A phenylalanine on a short helix, flanked by methionine and proline, marks this site on the FKBP-type PPIase domain of trigger factor from Chloroherpeton thalassium.

Target sequence: TDIVIGDVQKLDADGTAIVGERQENQSFRLEYMKDDSPFFTALNGVNKGEERRVEVEVKEEDVPEENKKQTFLISVKEIKRMELP

The starting design is a minibinder of 72 residues: SEEEEADRIIREGLEFAENKVKNNPGRSLYEIAKEAGDRAARRIKERGLKSGRDSNFLFYFFYSYALAKYKQ

Backbone model:
């Protein structure tokens, strides 16, 4: 099972980095992601040094407009292979 | 390690969300993901873990997972 280590930067609707909304060295264990998840789609097969955009769209109508869509830029720093116990 | 502890909290958050979906078919995935995200972020903060995924990120992470799995 692969773990992707990367920095997560929130982007605004125009694709511009939102200042102060960056989280470094976050781990993404791929076995926790289902094939249809946008996180899995973006990170499956990714290589060290690559960047991937992940866009999540909320389907419910009664959600504030600013919360209906959020885009993250994931900058991959490391890929670890994990042995299962 | 701090990474392993944070990963465990995230895994437990996924399980929490799954149970809520199964046991509460009338609740929206948005509400369940918000609850799960807030819970997981609080647990990470309480433990002082540096793998500081916040409640906003965890909401979208859990929401996209639940949507993909249950396709409401």
């Amino acid at each position: 099972t692969d773990i992707v280590i990367g920095d997560v930067q929130k982007l605004d609707a125009d694709g511009t980095a939102i200042v102060g909304e960056r989280q470094e060295n976050q781990s993404f264990r791929l076995e926790y992601m289902k094939d249809d998840s946008p996180f899995f789609t973006a990170l499956n097969g990714v290589n060290k040094g690559e960047e991937r955009r992940v866009e999540v769209e909320v389907k419910e109508e009664d959600v504030p407009e600013e919360n209906k869509k959020q885009t993250f830029l994931i900058s991959v720093k490391e890929i670890k292979r994990m042995e299962l116990p | 390690s701090e990474e392993e502890e944070a990963d465990r909290i995230i895994r437990e958050g996924l399980e929490f969300a799954e149970n809520k979906v199964k046991n509460n078919p009338g609740r929206s995935l948005y509400e369940i993901a918000k609850e799960a995200g807030d819970r997981a972020a609080r647990r990470i903060k309480e433990r002082g873990l540096k793998s500081g995924r916040d409640s906003n990120f965890l909401f979208y992470f859990f929401y996209s997972y639940a949507l993909a799995k249950y396709k409401q």

Every structure and every effect on binding here is computed, and none is measured.

That phenylalanine is the target's Phe39. The binder's third helix lies across it, the first helix runs past target Ser27, Arg29 and Tyr32, and the start of the second meets the target loop around Glu60. Each round makes replacements in the running best binder, initially the starting design.

Q: In the third helix, Asn56 hydrogen-bonds to target Lys10, and Ala68 rests against target Asp36 and Ser37. What comes of phenylalanine in place of Asn56 and lysine in place of Ala68?

A: The variant underperforms in silico and is dropped. It cannot be placed reliably on the target, so a lost hydrogen bond and crowding at position 68 are only guesses.

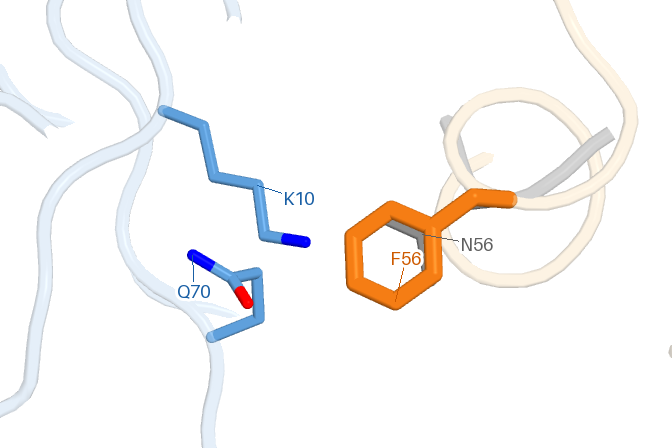
Phenylalanine (orange) in place of Asn56 (gray), with target Lys10 and Gln70 (blue). Throughout, dashed lines are the polar contacts of just the one model drawn; the description keeps to bonds found in a majority of the models.

Q: Arg11, in the first helix, leans on target Tyr32. In the third, Phe61 touches target Met33 and Phe39, and Ser64 touches target Pro38, Phe39 and Val56. What about glutamate in place of Arg11, isoleucine in place of Phe61 and leucine in place of Ser64?

A: This design is predicted to bind worse, so the start stands. No dependable arrangement emerges. Leucine may be too large for serine's niche, but the replacements cannot be judged separately.

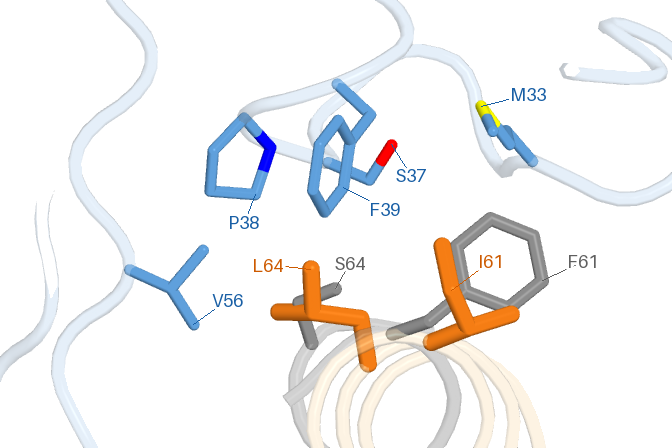
Leucine in place of Ser64 and isoleucine in place of Phe61, with target Met33, Pro38 and Phe39.

Q: Glu3, in the first helix, grazes target Ser27 and Lys80, while the loop residue Arg53 hydrogen-bonds to target Gln26 and Ser27. How do histidine in place of Glu3 and proline in place of Arg53 fare?

A: The pair outperforms the start in silico and becomes the running best. His3 settles against target Ile5 and Ser27. Pro53 makes little contact, but its neighbour Asp54 gains a backbone hydrogen bond to target Gln23. Histidine's packing, a stiffer loop, or both may be responsible.

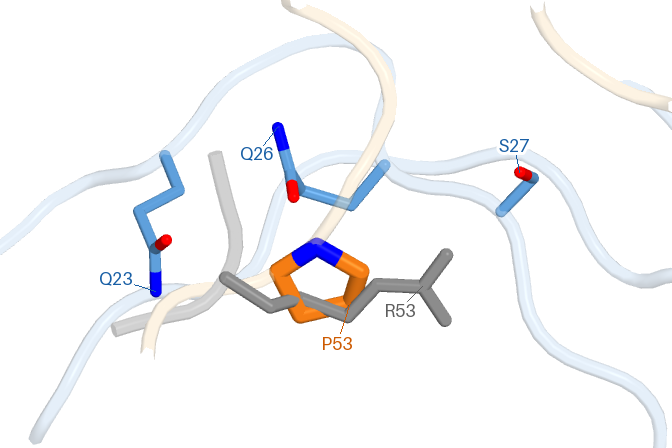
Proline in place of Arg53, with target Gln23, Gln26 and Ser27.

Q: Arg11 lies on target Tyr32, near the like charge of target Arg29. Tyr30, in the second helix, meets target Glu60, Val63 and Asn67. What follows from lysine in place of Arg11 and arginine in place of Tyr30?

A: Predicted binding is about the same, and neither is kept. Lys11 retains the tyrosine contact. Arg30 trades a hydrogen bond to target Asn67 for a salt bridge with target Asp62, perhaps an even exchange.

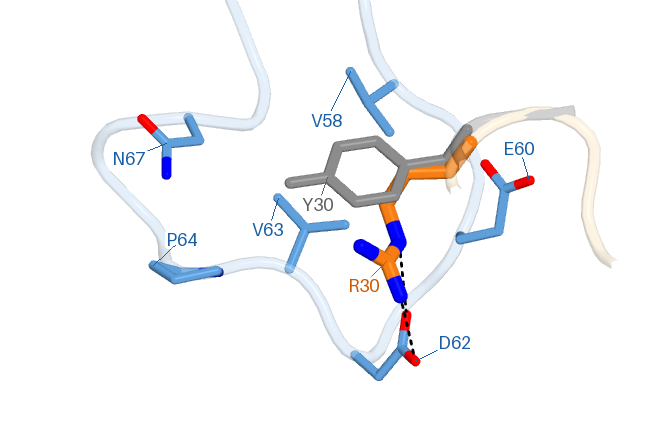
Arginine in place of Tyr30, with target Glu60, Asp62, Val63 and Asn67.

Q: His3 touches target Ile5 and Ser27, and Phe61 sits among target Phe28, Met33 and Phe39. What happens with glutamate in place of His3 and isoleucine in place of Phe61?

A: The result is a poorer predicted binder and is set aside. Glu3 forms a salt bridge with target Lys80 but gives up histidine's contacts, and Ile61 falls short of target Met33. The lost packing probably outweighs the new charge pair.

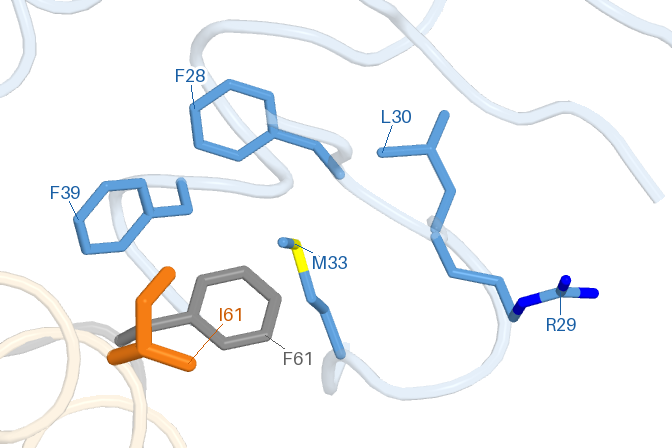
Isoleucine in place of Phe61, with target Phe28, Met33 and Phe39.

Q: Tyr60, in the third helix, lies against target Val56, Gln70 and Phe72 and hydrogen-bonds to the backbone of target Asn67. His3 still touches target Ile5 and Ser27, and Ser64 target Pro38 and Phe39. What of glutamate in place of His3, glutamine in place of Tyr60 and leucine in place of Ser64?

A: They are predicted to destabilize the complex greatly and are discarded. With no trustworthy model of the contacts, the cause is uncertain, though removing a ring and crowding a small niche could both spoil the fit.

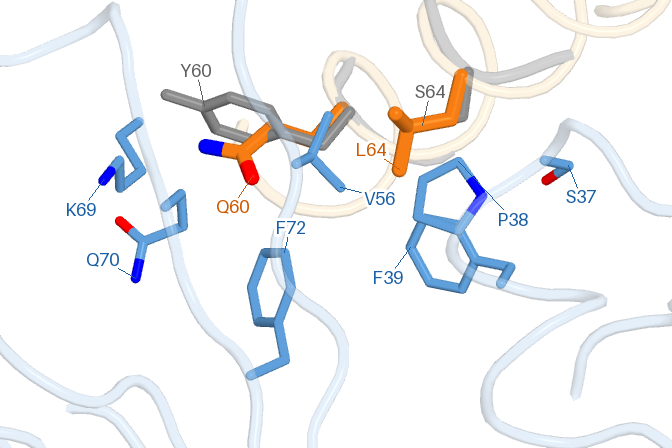
Glutamine in place of Tyr60 and leucine in place of Ser64, laid onto the earlier design's pose, with target Phe39, Val56 and Phe72.

Q: Pro53 only brushes target Gln23, Gln26 and Ser27, while His3 rests on target Ile5 and Ser27. How does the binder respond to glutamate in place of His3 and tyrosine in place of Pro53?

A: It underperforms in silico, so histidine and proline stay. Tyr53 reaches target Gln26 and the backbone of target Ser27, but Glu3 finds no lasting partner, and binder Asp54 loses its backbone bond to target Gln23. Either replacement could be the cause.

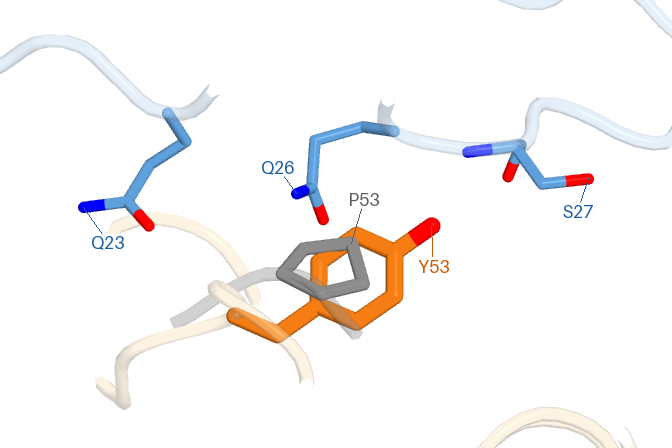
Tyrosine in place of Pro53, with target Gln23, Gln26 and Ser27.

Q: Asn56 now just skims target Lys10, Gln70 and Phe72, and Tyr65, farther along the third helix, touches target Tyr32. What do aspartate in place of Asn56 and methionine in place of Tyr65 do?

A: They leave predicted binding essentially unchanged and are not carried forward. Asp56 forms a salt bridge with target Lys10, and Met65 contacts target Met33, Lys34, Ser37 and Phe39. The contacts do not explain why nothing is gained.

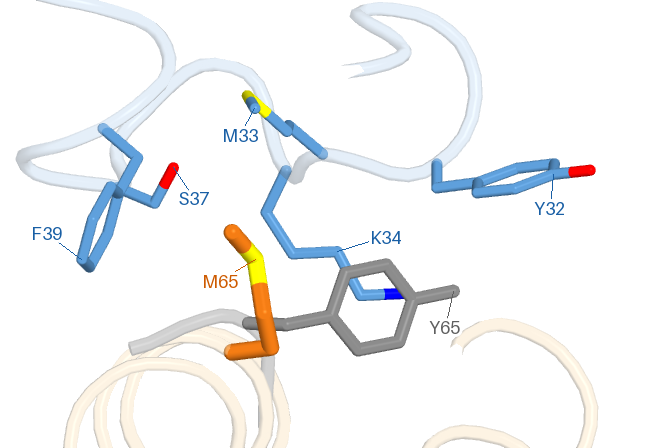
Methionine in place of Tyr65, with target Tyr32, Met33, Lys34 and Ser37.

Q: Ile10, in the first helix, scarcely reaches target Ser27, while Phe61 nestles against target Phe28, Met33 and Phe39. What results from threonine in place of Ile10 and aspartate in place of Phe61?

A: The variant is a far poorer predicted binder and is dropped. Thr10 has no stable contact, Asp61 hardly meets target Met33 and Phe39, and hydrogen bonds to target Gln23 and Asn67 disappear elsewhere. A carboxylate is costly to bury among nonpolar groups, which is the likeliest explanation.

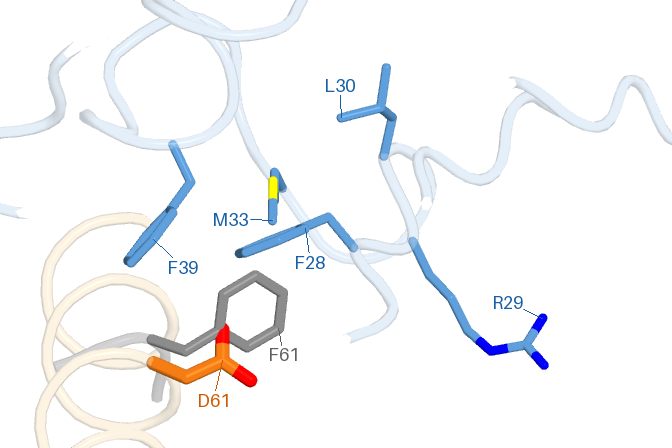
Aspartate in place of Phe61, with target Phe28, Met33 and Phe39.

Q: In the third helix, Tyr60 contacts target Val56, Asn67, Gln70 and Phe72, Tyr65 target Tyr32, and Leu67 target Lys59. What about phenylalanine in place of Tyr60, glutamine in place of Tyr65 and arginine in place of Leu67?

A: This design is predicted to bind better and takes over as the running best. Phe60 loses tyrosine's hydrogen bond but keeps its neighbours and adds target Lys69. Gln65 touches target Met33 and hydrogen-bonds to target Ser37 and the backbone of target Lys34, while Arg67 stays on target Lys59. Glutamine's amide plausibly suits this polar rim, although no replacement can claim sole credit.

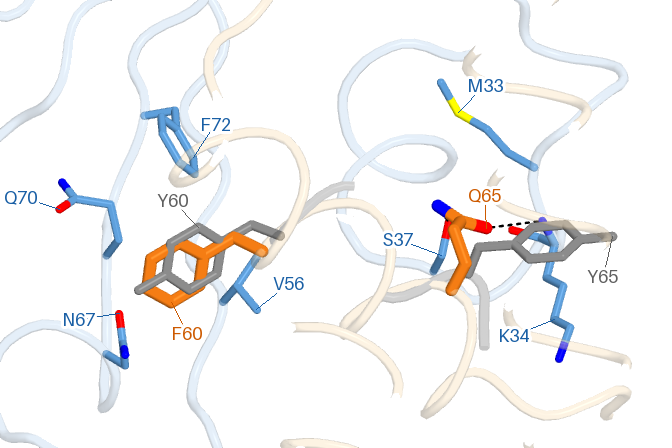
Phenylalanine in place of Tyr60 and glutamine in place of Tyr65, with target Lys34, Ser37, Val56 and Phe72.

Q: Tyr30 spans target Val58, Glu60, Val63 and Asn67, and Arg67 lies along target Lys59. What is the effect of serine in place of Tyr30 and isoleucine in place of Arg67?

A: Together they are predicted to destabilize the complex, and the running best stands. Ser30 holds only target Glu60, and Ile67 makes no persistent contact. Both side chains seem too short for the surfaces their predecessors cover.

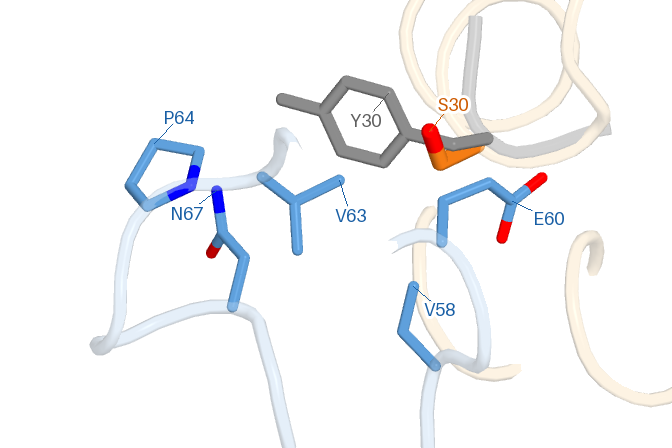
Serine in place of Tyr30, with target Val58, Glu60, Val63 and Asn67.

Q: The loop residue Asp54 has a backbone hydrogen bond to target Gln23, and Phe59, in the third helix, presses on target Val58 and Asn67. How do serine in place of Asp54 and glutamine in place of Phe59 fare?

A: The pair underperforms in silico and is left behind. Ser54 adds a hydrogen bond to target Gln23, but Gln59 loses steady contact with the target. The extra bond probably cannot repay the missing ring.

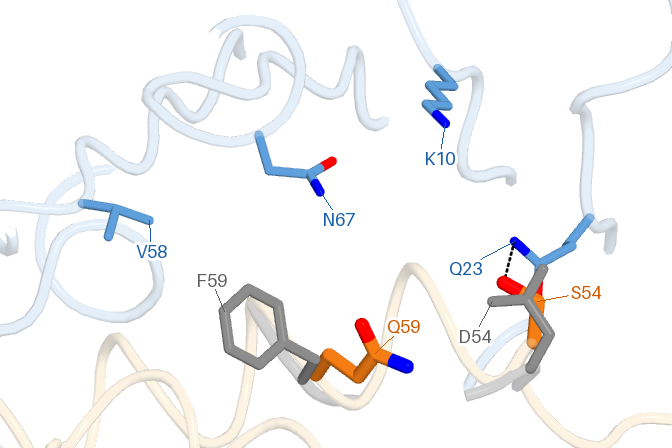
Serine in place of Asp54 and glutamine in place of Phe59, with target Gln23, Val58 and Asn67.

Q: Arg11 rests on target Tyr32, and the binder's Lys69, late in the third helix, makes a backbone hydrogen bond to target Asp36. What comes of lysine in place of Arg11 and alanine in place of Lys69?

A: A better predicted binder results, and it becomes the running best. Lys11 keeps the same partner, and Ala69 tucks against target Lys34, although binder Gln65 and Tyr70 each lose an interaction there. Removing a positive charge beside that target lysine may help, but the contacts alone do not settle it.

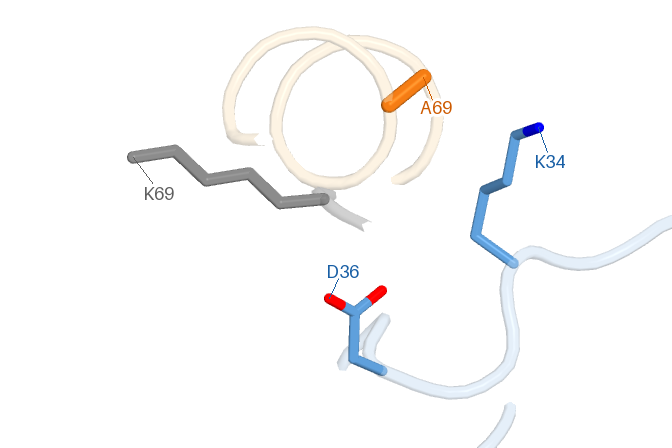
Alanine in place of Lys69, with target Lys34 and Asp36.

Q: Asn56 hydrogen-bonds to target Lys10, and Phe61 covers target Met33 and Phe39. What happens with methionine in place of Asn56 and leucine in place of Phe61?

A: The variant is predicted to bind worse and is not kept. Met56 touches target Lys10 and Glu66 without the hydrogen bond, and Leu61 misses target Met33, as isoleucine does. New salt bridges elsewhere apparently fail to compensate.

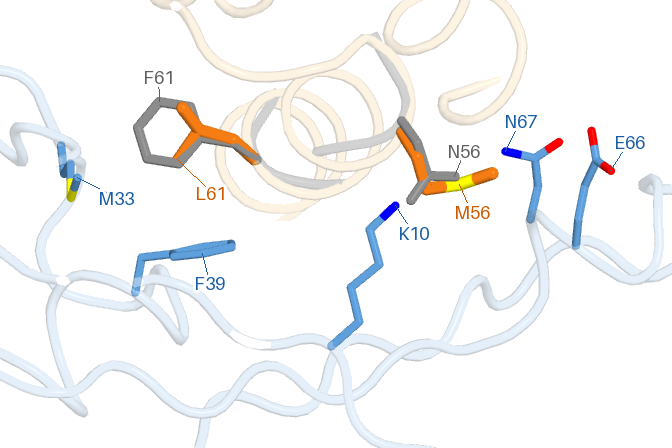
Methionine in place of Asn56 and leucine in place of Phe61, with target Lys10, Met33 and Phe39.

Q: The binder's Lys34, in the second helix, has no regular target partner. In the third, Tyr63 engages target Val58, Lys59 and Glu60, and Ser64 target Pro38, Phe39 and Val56. What of serine in place of Lys34, tryptophan in place of Tyr63 and methionine in place of Ser64?

A: This set underperforms by a wide margin in silico and is discarded. Ser34 stays out of contact, Trp63 lacks the bond to the backbone of target Lys59, and Met64 loses target Phe39. Binder Ser28 and Tyr30 also lose packing against target Glu60, suggesting that the added bulk displaces that loop.

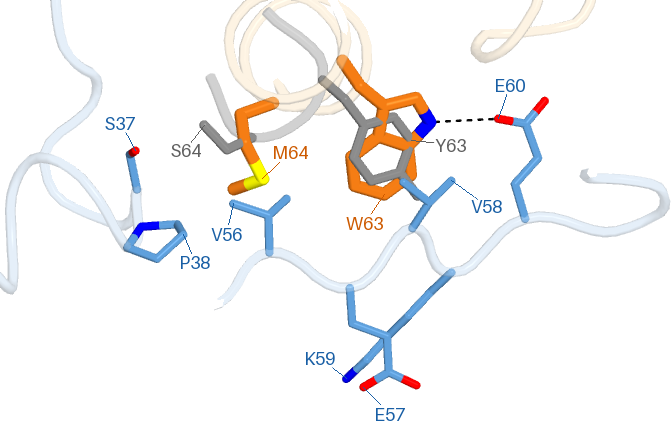
Tryptophan in place of Tyr63 and methionine in place of Ser64, with target Pro38, Val56, Lys59 and Glu60.

Q: Asp7, in the first helix, hydrogen-bonds to target Ser27 and pairs with the charge of target Arg29. Phe57, in the third, sits among target Val8, Phe28, Phe39 and Phe72. What follows from serine in place of Asp7 and tyrosine in place of Phe57?

A: They give a poorer predicted binder, and the running best holds. Ser7 offers target Arg29 a hydrogen bond but no salt bridge, and Tyr57 keeps the same neighbours. The lost charge pair, or a hydroxyl in a nonpolar pocket, could account for it.

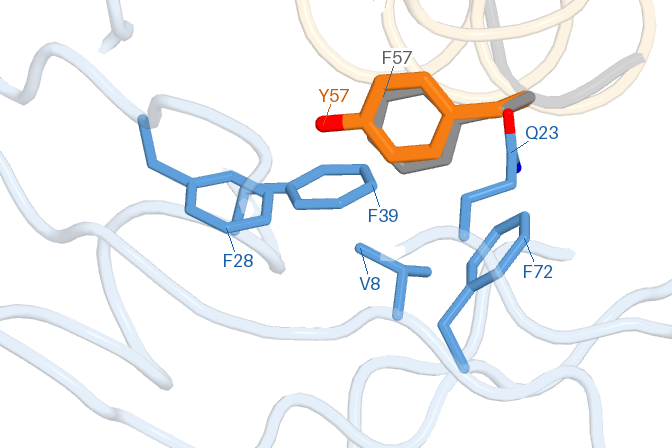
Tyrosine in place of Phe57, with target Val8, Phe28, Phe39 and Phe72.

Q: Asp7 holds target Ser27 and Arg29, Phe61 touches target Met33 and Phe39, and Gln65 hydrogen-bonds to target Lys34 and Ser37. What do tyrosine in place of Asp7, methionine in place of Phe61 and phenylalanine in place of Gln65 do?

A: The design is predicted to bind far worse and is dropped. Tyr7 lies on target Arg29 and Tyr32, Met61 keeps only target Phe39, and Phe65 rests on target Met33 and Lys34. Exchanging polar bonds for plain contact while thinning the central packing probably compounds the cost.

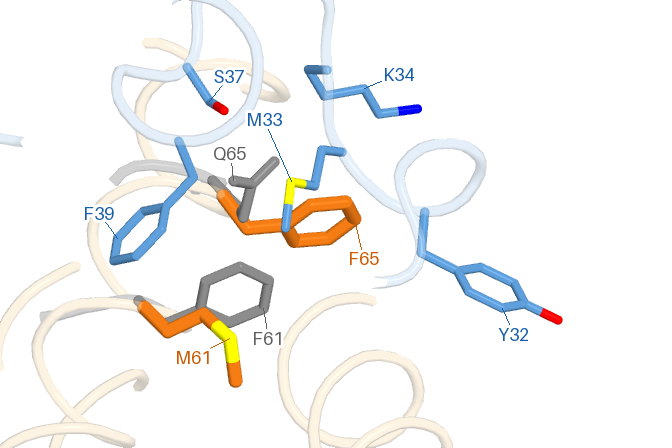
Phenylalanine in place of Gln65 and methionine in place of Phe61, with target Met33, Lys34, Ser37 and Phe39.

The overall best comes from round thirteen and is predicted to bind far better than the start, with a confidently modelled interface. Its new residues are His3, Lys11, Pro53, Phe60, Gln65, Arg67 and Ala69.

Final sequence: SEHEEADRIIKEGLEFAENKVKNNPGRSLYEIAKEAGDRAARRIKERGLKSGPDSNFLFFFFYSQARAAYKQ

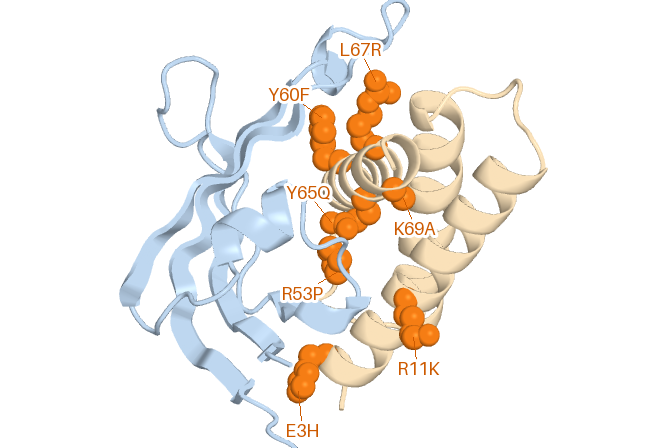
The final complex, with the target pale blue, the binder pale orange and the side chains that differ from the start as orange spheres.

The predictions favor an aromatic face on the binder's third helix. Phe57, Phe60 and Phe61 cover the nonpolar patch around target Phe39 and Phe72, with a small Ser64 alongside. Binder Tyr30, Phe59 and Tyr63 hold the target stretch from Val58 to Asn67, the tyrosines supplying hydrogen bonds as well as surface.

At the rim they favor matched polar groups: Asp7 for target Arg29, asparagine or aspartate at 56 for target Lys10, and Gln65 for target Lys34 and Ser37. Binder His3, Pro53 and Ala69 also accompany predicted gains.

They disfavor losing the ring at binder position 61, especially to a charge, adding bulk at 64, putting smaller polar residues at 30, 59 or 60, and swapping the rim's bonding groups for hydrophobic ones. Since every round combines replacements, these preferences are inferences, firmest where the pattern repeats, as at 61 and 64.